Researcher: The target is restriction endonuclease subunit S from Enterobacterales: MSWPMVKLGDVLSIIRGITFKPNDQVEPLSEGSTIVMRTKNVQRSGLDISDLIAVPNSFIKRDEQYLRPEDMLISSANSWDLVGKISFIEKLPANSTAGGFISIIRAKKEKVIPKYLYYWLPLEHT

The starting nanobody, numbered sequentially along its chain, is: QVQLVESGGGSVQAGGSLRLSCAASGTDFIIVALGWFRQAPGKEREGVAALFILAGSTYYADSVKGRFTVSLDNAKNTVYLQMNSLKPEDTALYYCAAKAIYLDSSGRLVAYDYWGQGTQVTVSA

Modeller: Every structure and effect on binding here is a computational prediction, not a measurement.

Researcher: Does binding get better or worse with F52V+D104P in the nanobody?

Modeller: Far worse, by prediction. Phe52 in CDR2 lies against target Asn78, Ser79, Trp80 and Val83, while Asp104 in CDR3 has no stable partner. The mutant cannot be placed reliably. Valine may cover too little surface, or proline may distort CDR3.

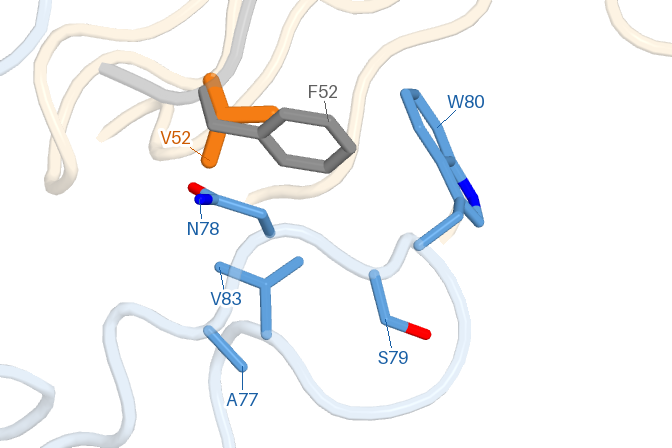
F52V overlaid on the parent pose near target Trp80 and Val83, with the old side chain gray, the new orange and target residues blue. In every panel, a dashed line is a polar contact in that particular model; some don't hold up in repeat predictions, and the text doesn't count them.

Researcher: Is D28N+A111P+D113N an improvement over the parent sequence?

Modeller: No, a predicted step backward. In the parent, Asp28 in CDR1 grazes the target, Ala111 sits against target Gly84, and Asp113 hydrogen-bonds to target Trp80. No dependable pose emerges, possibly because proline and the lost charge unsettle the end of CDR3.

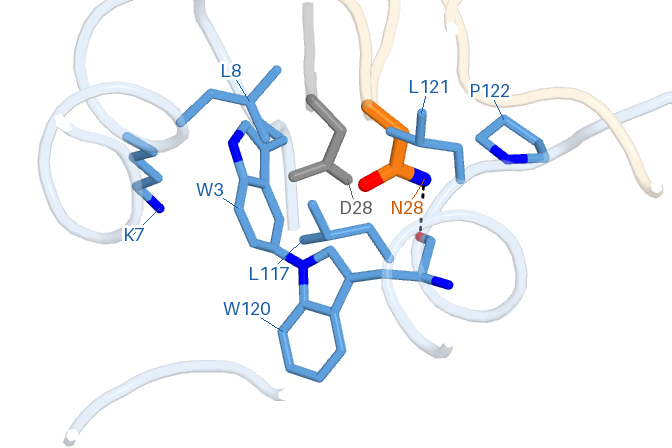
D28N near target Lys7 and Leu8.

Researcher: Judge V32I+L103F: does binding drop?

Modeller: No, predicted binding climbs, and this becomes the parent sequence. Ile32 in CDR1 keeps valine's contact with target Val83. As the pose shifts, Phe103 in CDR3 retains target Leu8 and trades Leu117 for Leu12 and Leu121. The larger ring may fill this leucine patch better, though either substitution could contribute.

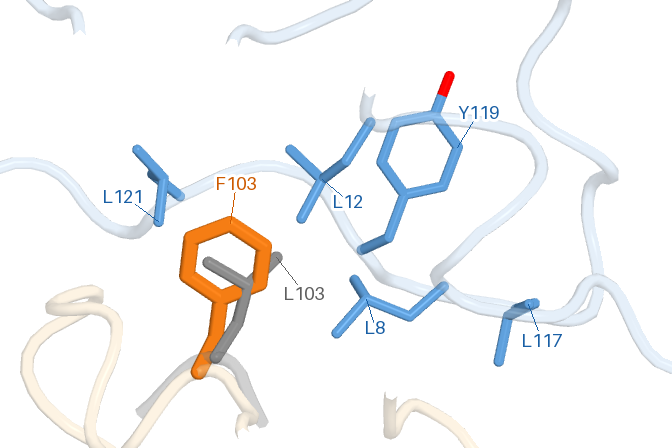
L103F among target Leu8, Leu12, Leu117 and Leu121.

Researcher: In which direction does D28L+L109V push binding?

Modeller: Downward, in the prediction. The pose shifts and new contacts form, including Leu28 against target Lys7 and Trp120. But Leu109 in CDR3 reaches target Leu12, Met72, Ile86 and Ile105, whereas the shorter valine keeps only Met72 and Ile86. That hydrophobic loss may outweigh the gains.

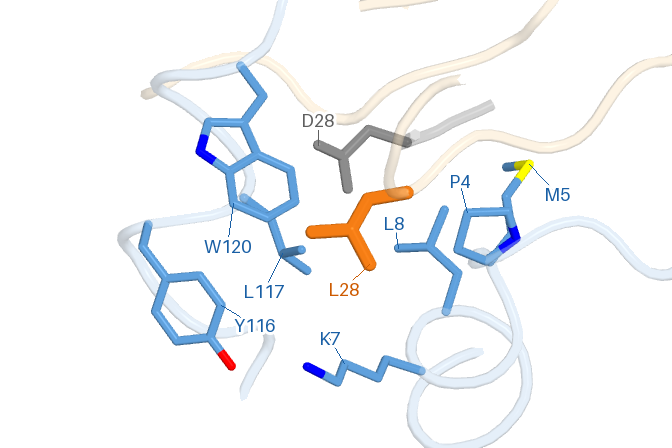
D28L near target Lys7 and Trp120.

Researcher: Is F52I+S106A a neutral change?

Modeller: Yes, about neutral as modelled, so the parent stays. Ile52 keeps target Trp80 and Val83 but releases Asn78 and Ser79, suggesting that the hydrophobic contacts matter most. Binder position 106 only skims the target either way. Elsewhere, binder Ile30 loses target Ile14, while binder Leu54 gains target Val83 and loses its backbone hydrogen bond to Arg16.

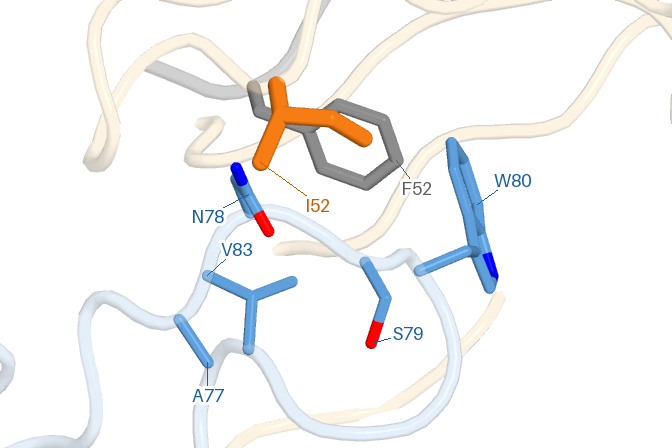
F52I beside target Asn78, Ser79, Trp80 and Val83.

Researcher: Does A33P+S57K make this a weaker binder?

Modeller: Yes, it is predicted to be much weaker, with no reliable pose. Ala33 in CDR1 rests against target Trp80, and Ser57 in CDR2 hydrogen-bonds to target Asn78. Proline could strain the backbone, and lysine may be too long to replace serine's bond.

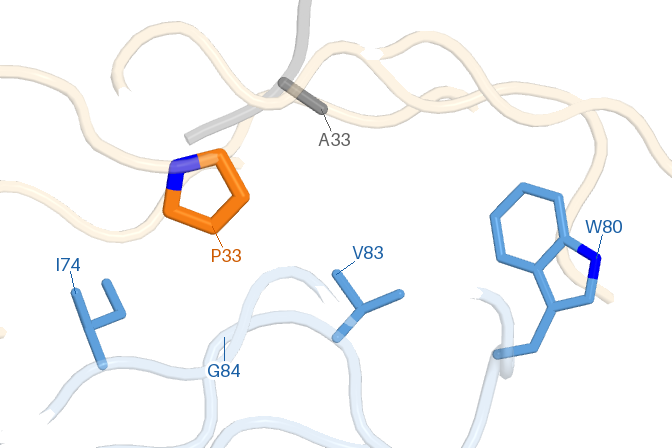
A33P near target Trp80 and Val83.

Researcher: Does binding get better or worse with D28N+I53L+A55Q?

Modeller: Better, by prediction, and all three carry forward. Ala55 in CDR2 only brushes the target, whereas Gln55 hydrogen-bonds to target Ser76 and the Gly100 backbone and lies against Ser76, Asn78 and Phe101. Binder position 28 stays peripheral and 53 still lacks a stable contact. Glutamine's reach and polar amide are the likeliest explanation, though not isolated.

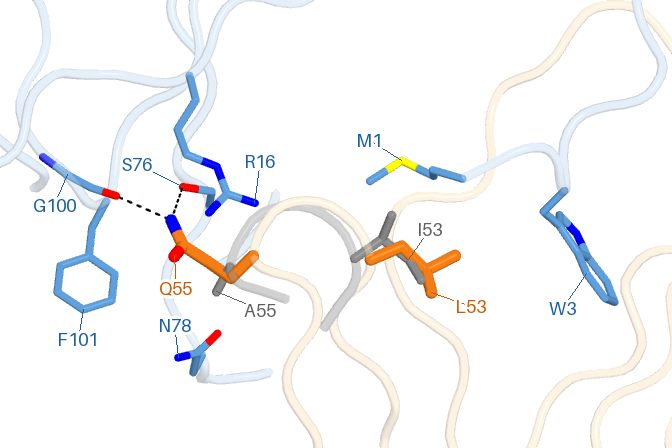
A55Q and I53L with target Ser76, Asn78, Gly100 and Phe101.

Researcher: Is G35H+Q55K an improvement over the parent sequence?

Modeller: No, a large computed step backward, leaving the pose uncertain. Binder Gly35 lies just within reach of target Trp80, where histidine may not fit. Lysine also replaces Gln55's amide with a positive charge, perhaps unwelcome near target Arg16.

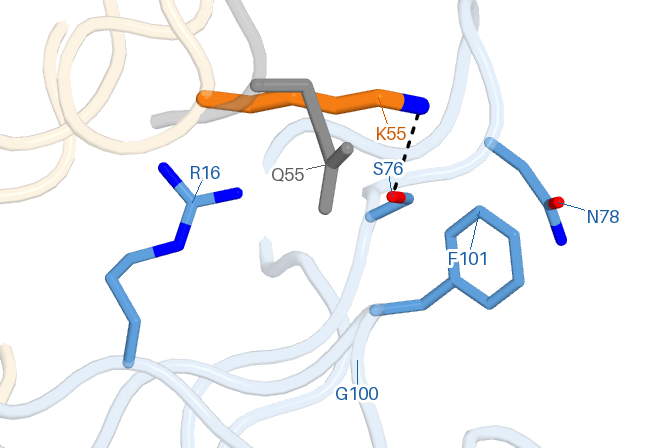
Q55K near target Arg16, Ser76 and Gly100.

Researcher: Judge L54Q+S57D: does binding drop?

Modeller: Yes, predicted binding drops sharply. Binder Leu54 contacts target Ile74 and Ser76, with a backbone hydrogen bond to Arg16. Glutamine keeps Ser76 and bonds to target Ser103 but loses the other two. Asp57 gives up serine's bond to target Asn78, and binder Gln55 loses its packing against Asn78 and Phe101. Added polarity here seems to loosen CDR2's fit.

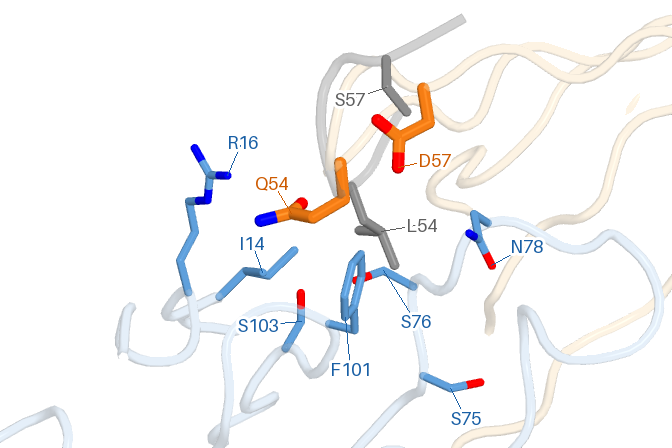
L54Q and S57D with target Arg16, Ser76, Asn78 and Ser103.

Researcher: Which way does I30L+L54K push binding?

Modeller: Steeply downward, as modelled, with a shifted pose. Ile30 in CDR1 touches target Leu8 and Ile14, and leucine holds neither. Lys54 retains only target Ser76. Charge probably suits the surface around target Ile74 poorly, although the altered branching at binder position 30 may also matter.

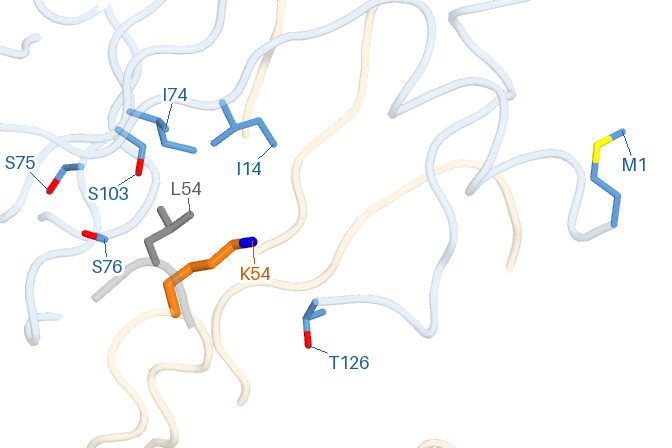
L54K near target Ile14, Ile74 and Ser76.

Researcher: Is I31L+Q55W+A97Y neutral?

Modeller: No, it is predicted to be highly detrimental, and the binder sits differently. Trp55 lies against target Ile74, Ser75 and Ser76 without glutamine's hydrogen bonds. Tyr97 in CDR3 loses alanine's contact with target Trp80, and binder position 31 has no stable partner either way. The two big rings may not fit the parent's arrangement.

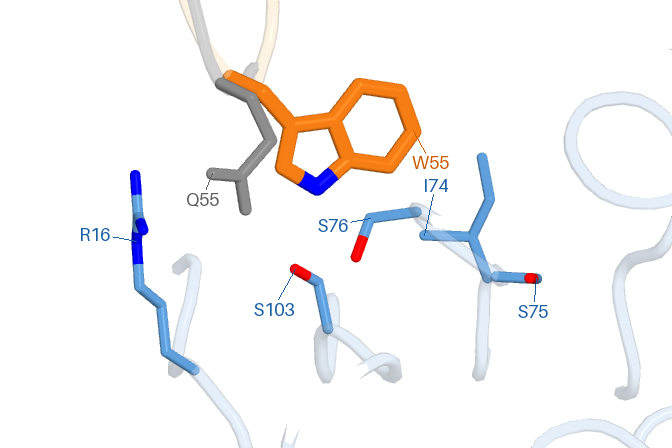
Q55W near target Ile74, Ser75 and Ser76, with the parent overlaid on the mutant's pose.

Researcher: Does Q55R+F103Y+Y112K make a weaker binder?

Modeller: Not weaker, just about equivalent in the prediction, so the parent stays. In a shifted pose, Arg55 keeps target Ser76 and Phe101 and the bond to Gly100, while a backbone bond to Arg16 replaces the hydrogen bond to Ser76. Tyr103 only grazes the target, where phenylalanine meets three leucines, and binder position 112 stays unengaged. Positive charge at 55 can apparently be accommodated.

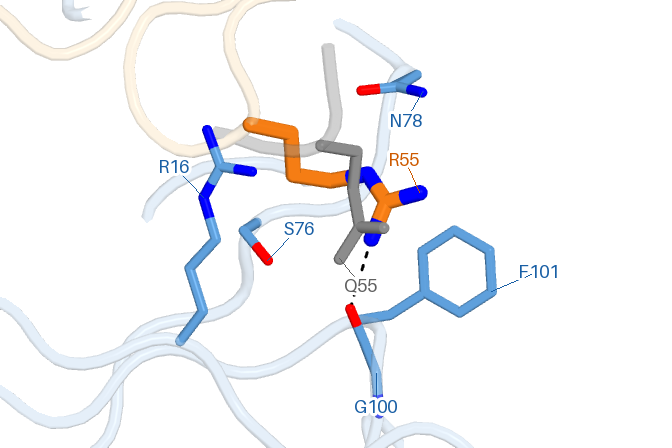
Q55R near target Arg16, Ser76, Gly100 and Phe101.

Researcher: Is binding better or worse with F52Y+F103Y+A111G?

Modeller: Worse, by prediction. Tyr52 adds a hydrogen bond to the target's Trp80 backbone, but Tyr103 loses target Leu12, Gly111 loses target Gly84, and Gln55 loses target Phe101. Since F103Y also appears in a neutral mutant, suspicion leans toward the flexible glycine or Tyr52, without settling on either.

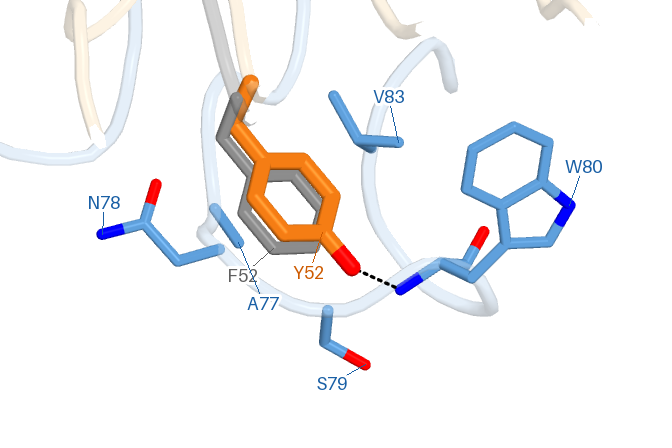
F52Y beside target Asn78, Ser79, Trp80 and Val83.

Researcher: Does L34I+F52I+Q55L improve on the parent sequence?

Modeller: No, it is a large predicted step backward, with no trustworthy pose. F52I is tolerated in an earlier mutant, so the likelier causes are Leu55, which cannot form glutamine's side-chain hydrogen bonds, or a reshaped CDR1 at position 34, which only brushes target Trp80 in the parent.

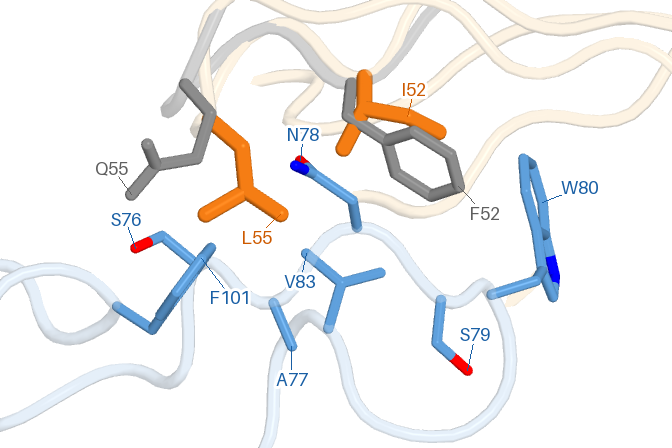
Q55L and F52I overlaid on the parent pose near target Ser76, Trp80 and Phe101.

Researcher: Judge Y102L+Y112Q: does binding drop?

Modeller: No, predicted binding climbs, and both substitutions are kept. In CDR3, position 102 still skims target Leu8 and 112 still lacks a stable partner. Binder Leu109 picks up target Leu12, while binder Leu54 loses its backbone bond to target Arg16. These contacts do not clearly explain the gain.

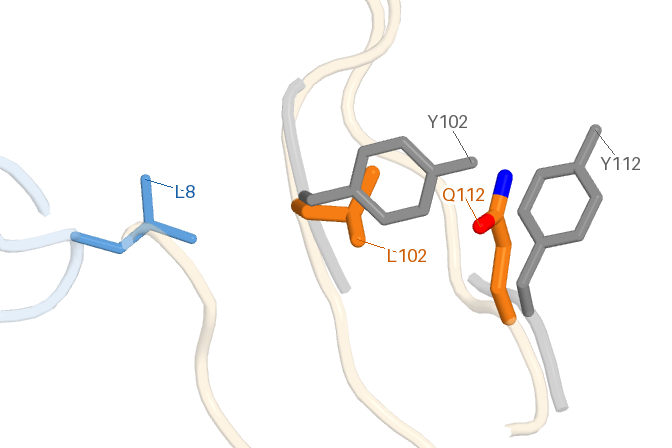
Y102L and Y112Q with target Leu8.

Researcher: Which design comes out best overall?

Modeller: The one carrying D28N+V32I+I53L+A55Q+Y102L+L103F+Y112Q. It is predicted to bind far better than the start, with moderate confidence in its interface: QVQLVESGGGSVQAGGSLRLSCAASGTNFIIIALGWFRQAPGKEREGVAALFLLQGSTYYADSVKGRFTVSLDNAKNTVYLQMNSLKPEDTALYYCAAKAILFDSSGRLVAQDYWGQGTQVTVSA

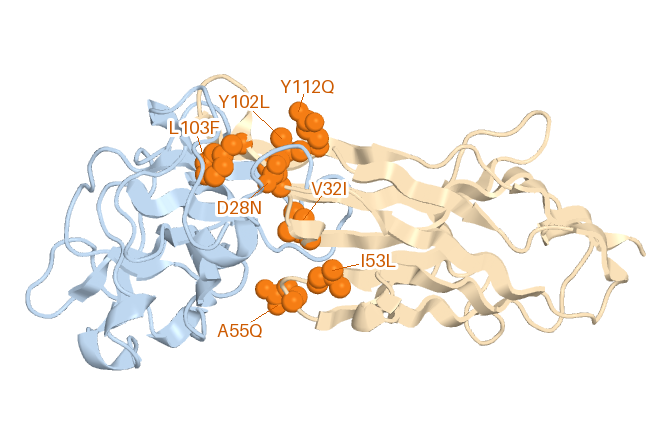
The final complex, with the target pale blue, the binder pale orange and side chains that differ from the start as orange spheres.

Researcher: What does this target want from a binder?

Modeller: The predictions favor enclosing target Trp80 with the binder's small Ala33, Ala50 and Ala97, framework Phe37 and a sizeable hydrophobic residue at 52, plus hydrogen bonds from Lys99 and Asp113. They favor hydrophobic binder residues Ile30, Leu54, Phe103 and Leu109 over the target surface formed by Leu8, Leu12, Ile14, Met72, Ile74 and Ile86. The target's polar edge at Ser76, Asn78 and Gly100 suits a long hydrogen-bonding side chain at binder position 55, glutamine or perhaps arginine, alongside Ser57.

They disfavor mutants with prolines in CDR1 or CDR3, bulk at 35 or 97, polar residues at 54, hydrophobic replacements for Gln55, or shorter side chains at 109 and 111. Each of those comes with other substitutions, so individual blame remains an inference.